The target is a bacterial mannose-6-phosphate isomerase type II C-terminal domain-containing protein.

Target sequence: MMQTTLRTETIERTQRPWGWYETISEVPGNKIKRIGVFPGQQLSLQKHHQRAEHWVVTEGIARVTLDDRQFDLKPGEYCDIAIGQVHRLANLTDGPVEIVEVQFGSYLGEDDIVRLQDDYGRN

Starting nanobody sequence: DVQLVESGGGLVQPGGSLRLSCAASGRSISTLSMGWFRQAPGKEREFIGAILRRTGTVVYALSEYGRFTISRDNSKNTLYLQMNSLRPEDTAVYYCAARRGGLIDEPFSYDYWGQGTLVTVSS

All structures and interface effects described here are computed predictions, not measurements.

Trial 1 makes the substitution Leu103Arg in the nanobody's CDR3, and the predicted effect is strongly negative. Leu103 lies against target Ile61, Asp72 and Leu92, whereas the arginine variant cannot be placed reliably on the target. Although arginine could in principle pair with the aspartate, its charge probably suits the two hydrophobic neighbors poorly. The starting sequence remains the working design.

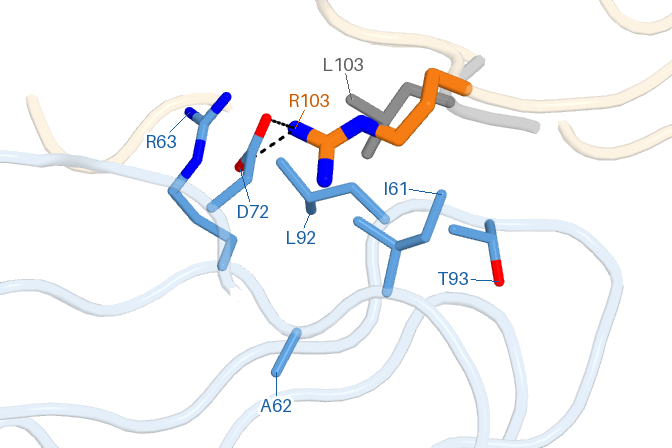
Leu103Arg is shown near target Ile61, Asp72 and Leu92, with the old side chain gray, the new one orange and target residues blue. The close-ups each come from a single predicted structure, whose polar contacts are dashed; the text follows the consensus of the predictions, so the two can differ.

Trial 2, Arg53Lys/Arg100Asn/Gly102Ala, is expected to reduce affinity greatly. All three original residues graze target Asp94, and Gly102 also brushes target Leu92 and Thr93. The variant has no dependable binding mode, a loss that such light contacts do not explain.

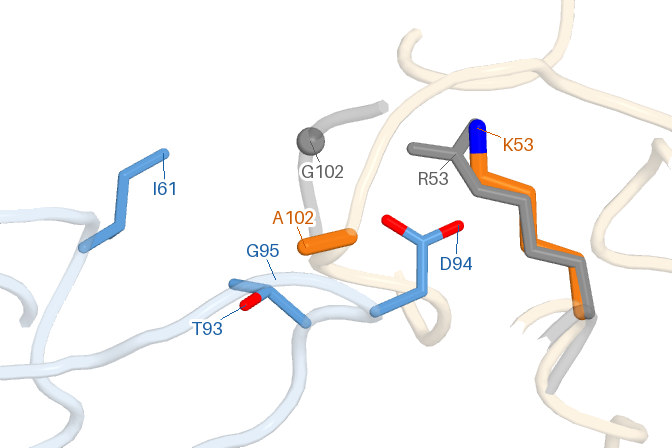
Gly102Ala and Arg53Lys are overlaid on the working design's pose beside target Thr93 and Asp94.

In trial 3, Leu52Ile/Arg54Gly/Glu106Arg has a positive predicted effect. In CDR2, Leu52 rests on target Pro39 and Asp94, and isoleucine keeps the latter contact. Glycine gives up the faint contacts of Arg54 with target Asp94, Gly95 and Pro96. Position 106 exchanges one like-charge pairing for another: glutamate sits near target Asp72, arginine near target Arg63. The contacts offer no clear cause for the gain, and all three substitutions enter the working design together.

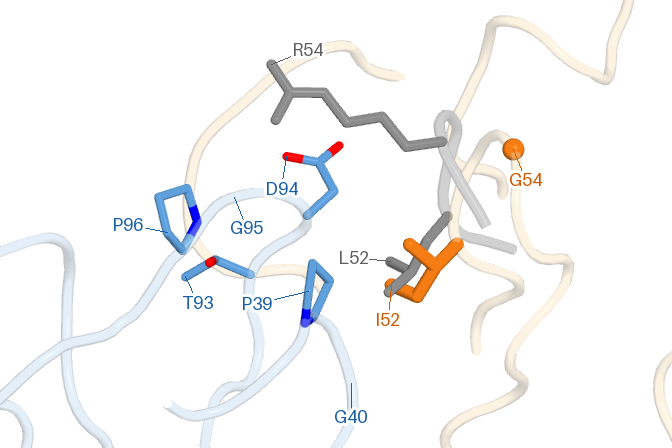
Leu52Ile and Arg54Gly appear with target Pro39, Asp94, Gly95 and Pro96.

Trial 4 introduces Arg106Phe, with a strongly negative predicted effect. It removes the positive charge near target Arg63, yet no convincing complex results, so arginine stays. Since both glutamate and arginine are accommodated, this position may prefer a flexible polar side chain to an aromatic ring.

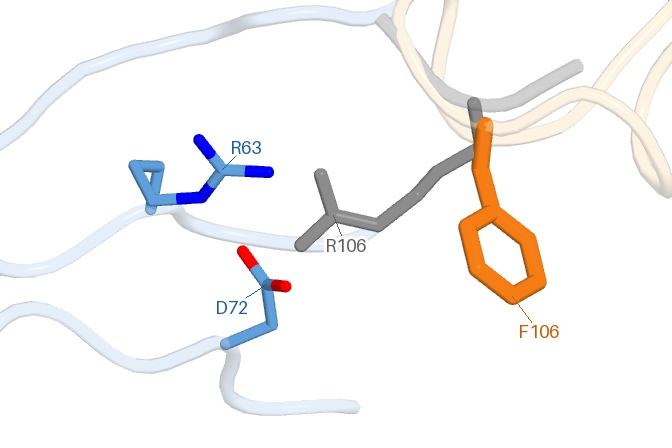
Arg106Phe is drawn with target Arg63 and Asp72.

Trial 5 tests Ile104Arg, which is expected to reduce affinity sharply. Ile104 forms a backbone-to-backbone hydrogen bond with target Leu92 and nestles against target Leu92 and Thr93. With arginine, the nanobody's placement becomes uncertain. Arginine has the same backbone groups, so the likely difficulty is fitting a long, charged side chain against the target leucine. The working design keeps Ile104.

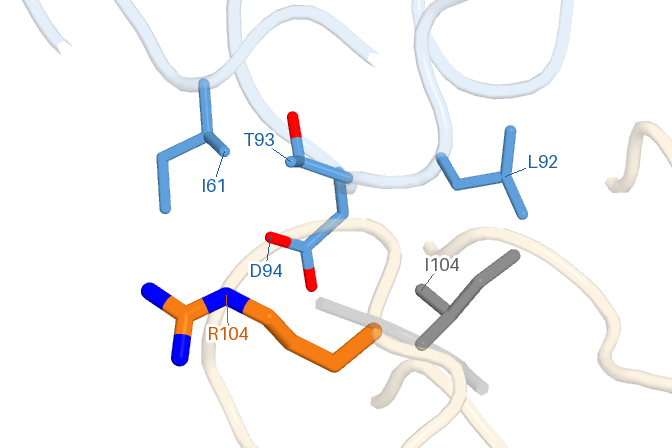
Ile104Arg is superimposed on the working design's pose near target Leu92 and Thr93.

For trial 6, Arg100Glu/Leu103Arg/Ile104Pro, the predicted effect is strongly negative. Beforehand, Arg100 skims target Asp94, Leu103 covers target Ile61 and Leu92, and Ile104 pairs with the target backbone. Afterward, no trustworthy arrangement emerges. Proline lacks an amide hydrogen and restricts the backbone, which could disturb that pairing, although Leu103Arg alone might account for the loss.

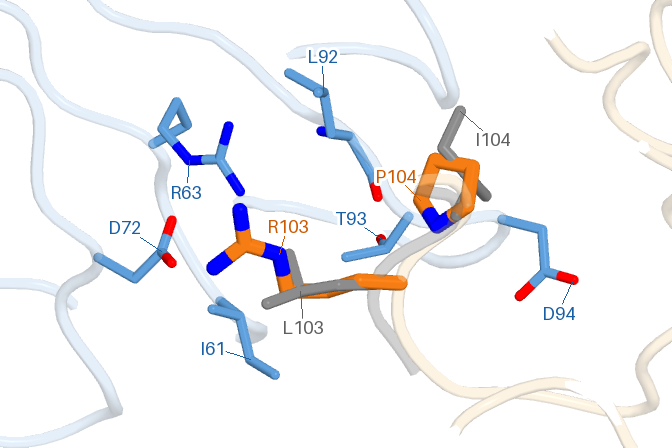
Leu103Arg and Ile104Pro are laid onto the working design's pose beside target Ile61, Leu92 and Thr93.

Trial 7 combines Leu103Arg/Ile104Thr/Asp105Pro, and a large reduction in affinity is expected. These substitutions replace two hydrophobic side chains around target Leu92 and remove the carboxylate with which Asp105 forms a salt bridge to target Arg63. The variant finds no reliable position, and the individual effects cannot be separated. The working design is still that of trial 3.

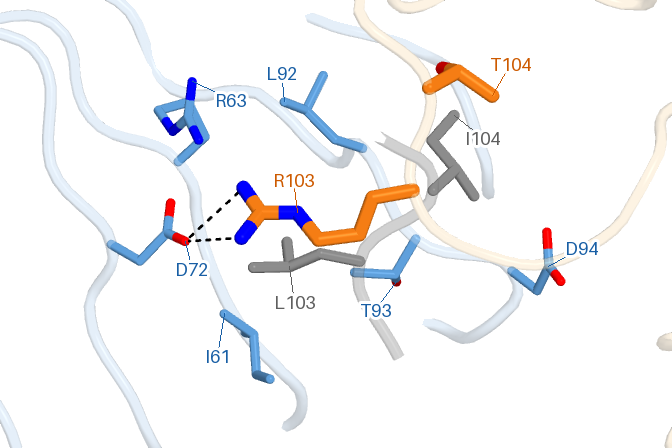
Leu103Arg and Ile104Thr are shown among target Ile61, Arg63, Asp72 and Leu92.

Trial 8, Arg99Ala/Ile104Leu/Arg106Glu, is expected to enhance affinity. Leu104 preserves the backbone hydrogen bond to target Leu92 and the packing against target Leu92 and Thr93. Alanine forfeits the salt bridge between Arg99 and target Asp94, and the restored Glu106 again lies near target Asp72. Elsewhere in the nanobody, Val59 gains contact with target Leu92, while Arg53 loses its packing against target Asp94. This variant becomes the working design, illustrating that a set of substitutions can be favorable even when it sacrifices a salt bridge.

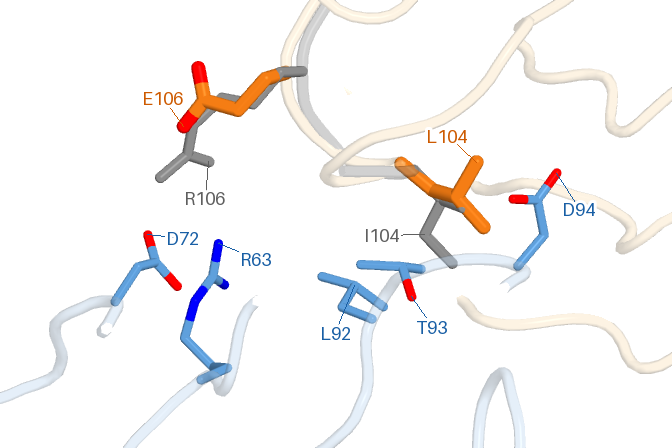
Ile104Leu and Arg106Glu appear with target Arg63, Asp72, Leu92 and Thr93.

Trial 9 makes the single reversion Leu104Ile, and its predicted effect is strongly negative. The backbone hydrogen bond and contact with target Leu92 survive, but packing against target Thr93 disappears. The nanobody also loses packing from Ser33 to target Asp94 and from Asp105 to target Leu92, while Arg53 and Thr57 settle against target Asp94 and Gly40, respectively. Leucine branches farther from the backbone than isoleucine and apparently fits better here. It is retained, and this comparison suggests that it contributes to the gain in trial 8.

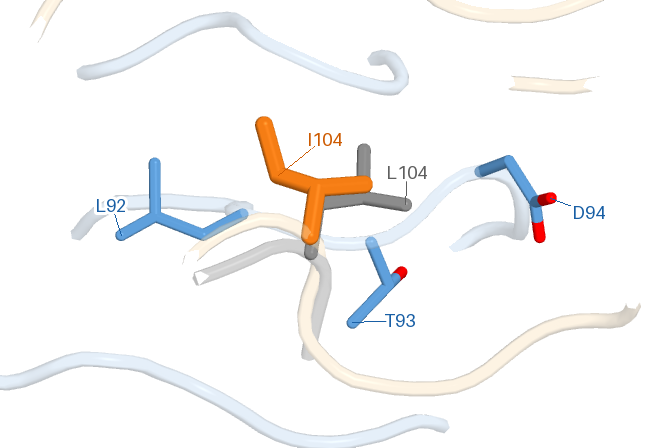
Leu104Ile is drawn beside target Leu92, Thr93 and Asp94.

In trial 10, Ser33Asn/Thr57Ser/Ser109Glu is expected to reduce affinity substantially. Ser33, in CDR1, hydrogen bonds to target Asp94 and sits closely against it. Thr57 only brushes target Gly40 and Gln41, and Ser109 makes no lasting contact. The variant cannot be positioned with confidence. Crowding by the larger asparagine is plausible, but that substitution is not tested alone.

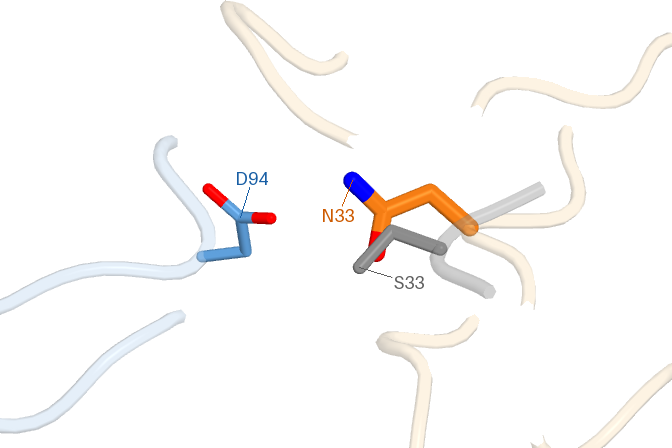
Ser33Asn is shown with target Asp94.

Trial 11 brings together Ser33Arg/Leu103Asp/Leu104Phe, with a strongly negative predicted effect. Arginine replaces the small hydrogen-bonding partner of target Asp94, aspartate puts a negative charge where Leu103 meets target Ile61 and Asp72, and phenylalanine adds bulk by target Leu92 and Thr93. Any of these could explain why no credible complex is obtained.

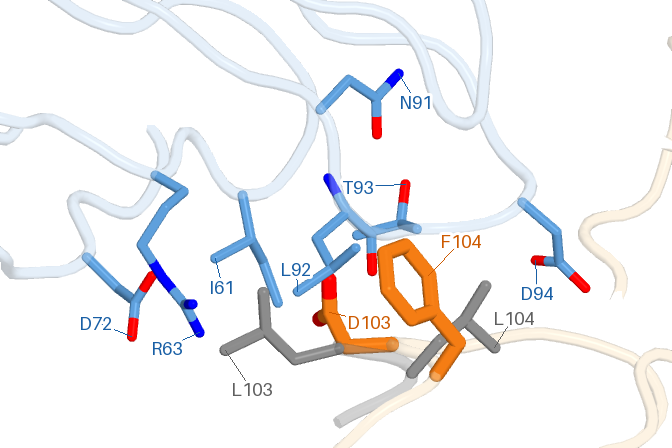
Leu103Asp and Leu104Phe are overlaid on the working design's pose near target Ile61, Asp72, Leu92 and Thr93.

The predicted effect of trial 12, Ile52Leu/Arg53Lys/Gly101Pro, is negative. In the working design, Ile52 contacts both target Pro39 and Asp94, and leucine does likewise. Position 101 stays in marginal contact with target Asp94. The clearest difference is that Arg53 forms a salt bridge with that aspartate, whereas the shorter lysine scarcely reaches it. This may underlie the decline, and none of the three is kept.

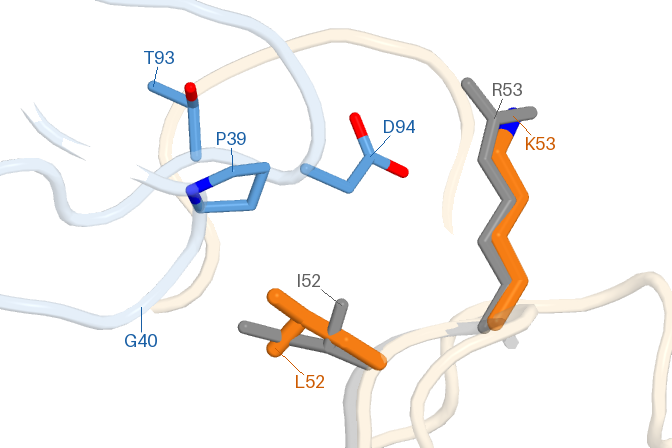
Ile52Leu and Arg53Lys appear beside target Pro39 and Asp94.

Trial 13, Asp105Tyr, is expected to reduce affinity greatly. Asp105 forms the salt bridge to target Arg63 and also leans on target Leu92. The tyrosine variant has no well-defined binding mode, probably because a bulky neutral ring cannot replace a compact carboxylate beside arginine.

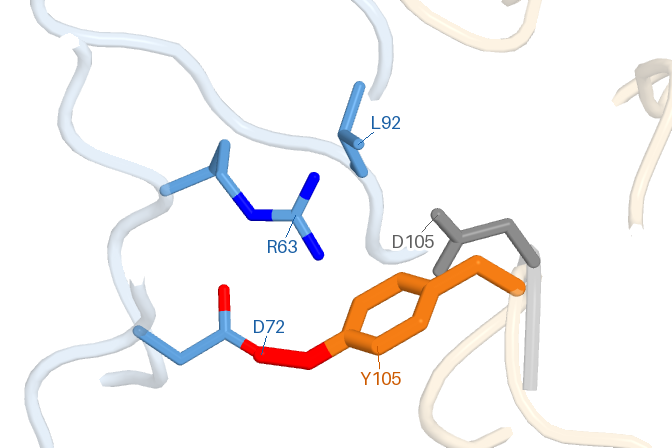
Asp105Tyr is drawn with target Arg63, Asp72 and Leu92.

With Ile52Lys/Thr57His/Leu103Tyr in trial 14, the predicted effect is strongly negative. Ile52, against target Pro39 and Asp94, becomes charged, and Leu103, against target Ile61 and Asp72, becomes aromatic. Histidine also enlarges position 57 near target Gly40 and Gln41. The resulting placement is unreliable, perhaps because two aliphatic contacts are disturbed at once.

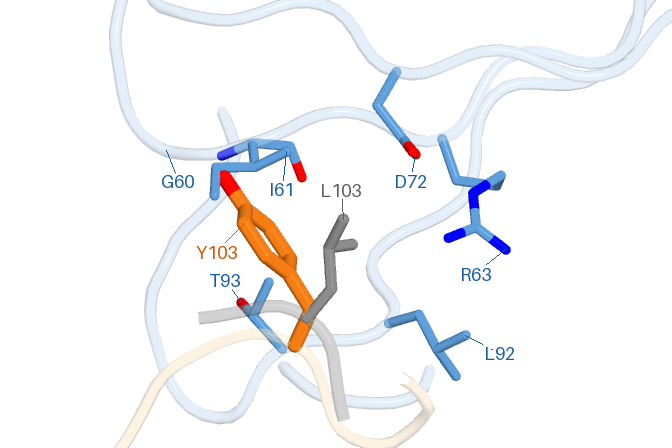
Leu103Tyr is superimposed on the working design's pose near target Ile61, Asp72 and Leu92.

Trial 15 tests Val59Leu/Gly102Gln/Leu103Gln, and a steep reduction in affinity is expected. Leu59 maintains valine's contacts with target Gly40 and Leu92, Gln102 makes firmer contact with target Thr93, and Gln103 stays against target Ile61 while hydrogen bonding to target Asp72. However, Leu104 trades its packing against target Leu92 for target Asp94. The added polar contacts seem not to repay the lost hydrophobic fit. The working design remains that of trial 8.

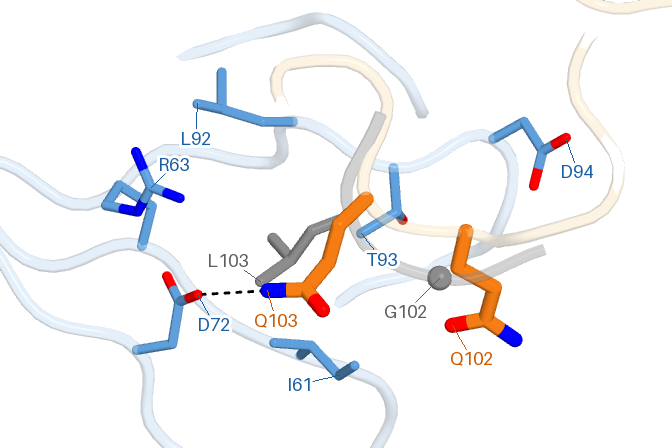
Leu103Gln and Gly102Gln are shown with target Ile61, Asp72, Leu92 and Thr93.

Trial 16 introduces Ala99Leu, and the predicted effect is positive. Alanine has no consistent contact with the target, whereas leucine reaches target Asp94. The longer side chain probably fills space beside the aspartate, which already has polar partners in the nanobody's Ser33 and Arg53. Even a charged residue offers a surface for close packing. Leu99 joins the working design.

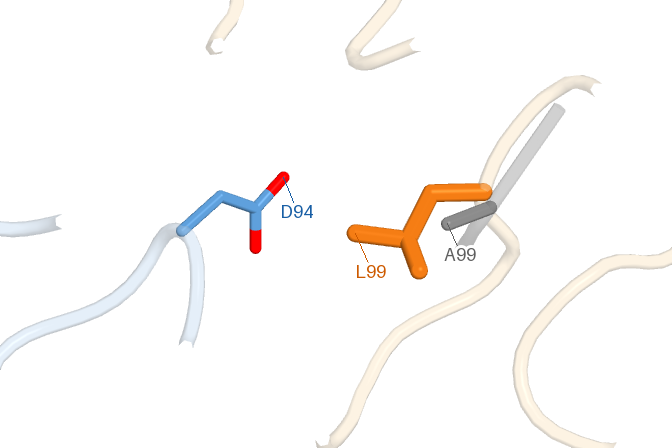
Ala99Leu appears next to target Asp94.

In trial 17, Ile52Ala is expected to reduce affinity sharply. Alanine still touches target Asp94 but loses target Pro39, and Asp105 loses its packing against target Leu92. Meanwhile, Arg53 gains packing against target Asp94, and Thr57 meets target Gly40 and hydrogen bonds to target Gln41. These additions do not compensate, suggesting that position 52 needs enough hydrophobic bulk to fill the space near the proline. Ile52 stays.

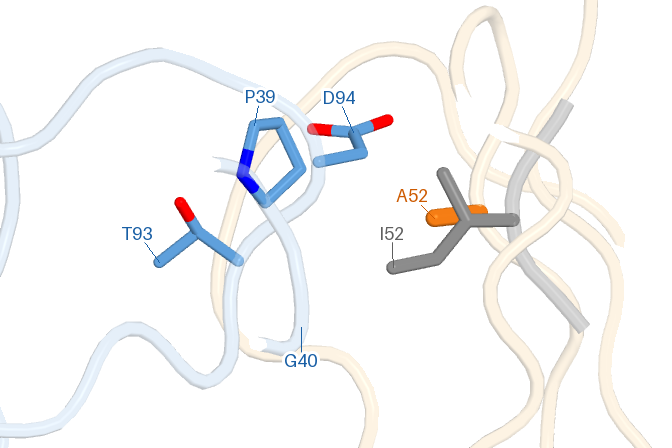
Ile52Ala is drawn with target Pro39, Gly40 and Asp94.

The best design overall is that of trial 16, which differs from the start by Leu52Ile/Arg54Gly/Arg99Leu/Ile104Leu. Together these substitutions are expected to enhance affinity greatly, although confidence in the modelled interface is moderate.

Final nanobody sequence: DVQLVESGGGLVQPGGSLRLSCAASGRSISTLSMGWFRQAPGKEREFIGAIIRGTGTVVYALSEYGRFTISRDNSKNTLYLQMNSLRPEDTAVYYCAALRGGLLDEPFSYDYWGQGTLVTVSS

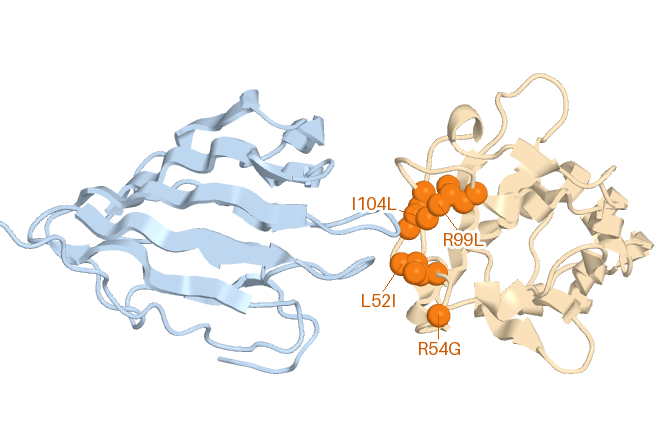
The whole final complex shows the target in pale blue and the nanobody in pale orange, with side chains that differ from the start as orange spheres.

Against this target, the predictions favor aliphatic packing around target Leu92, supported by a few well-placed polar groups. In the nanobody's CDR3, this means leucine at 103 against target Ile61, Asp72 and Leu92, leucine in preference to isoleucine at 104 alongside the backbone hydrogen bond, and aspartate at 105 opposite target Arg63. Around target Asp94, they favor a small hydrogen-bonding serine at 33, a salt-bridging arginine at 53 and leucine over alanine at 99. Medium-sized hydrophobic residues complete the interface, with Ile52 against target Pro39 and Asp94, and Val59 against target Gly40 and Leu92.

The predictions disfavor arginine at 103 or 104, tyrosine at 105, phenylalanine at 106 and shortening 52 to alanine. Larger residues at 33 and other polar or aromatic residues at 103 also look unfavorable, though that evidence comes only from combined substitutions. An extra hydrogen bond is not expected to help when hydrophobic packing is lost in exchange.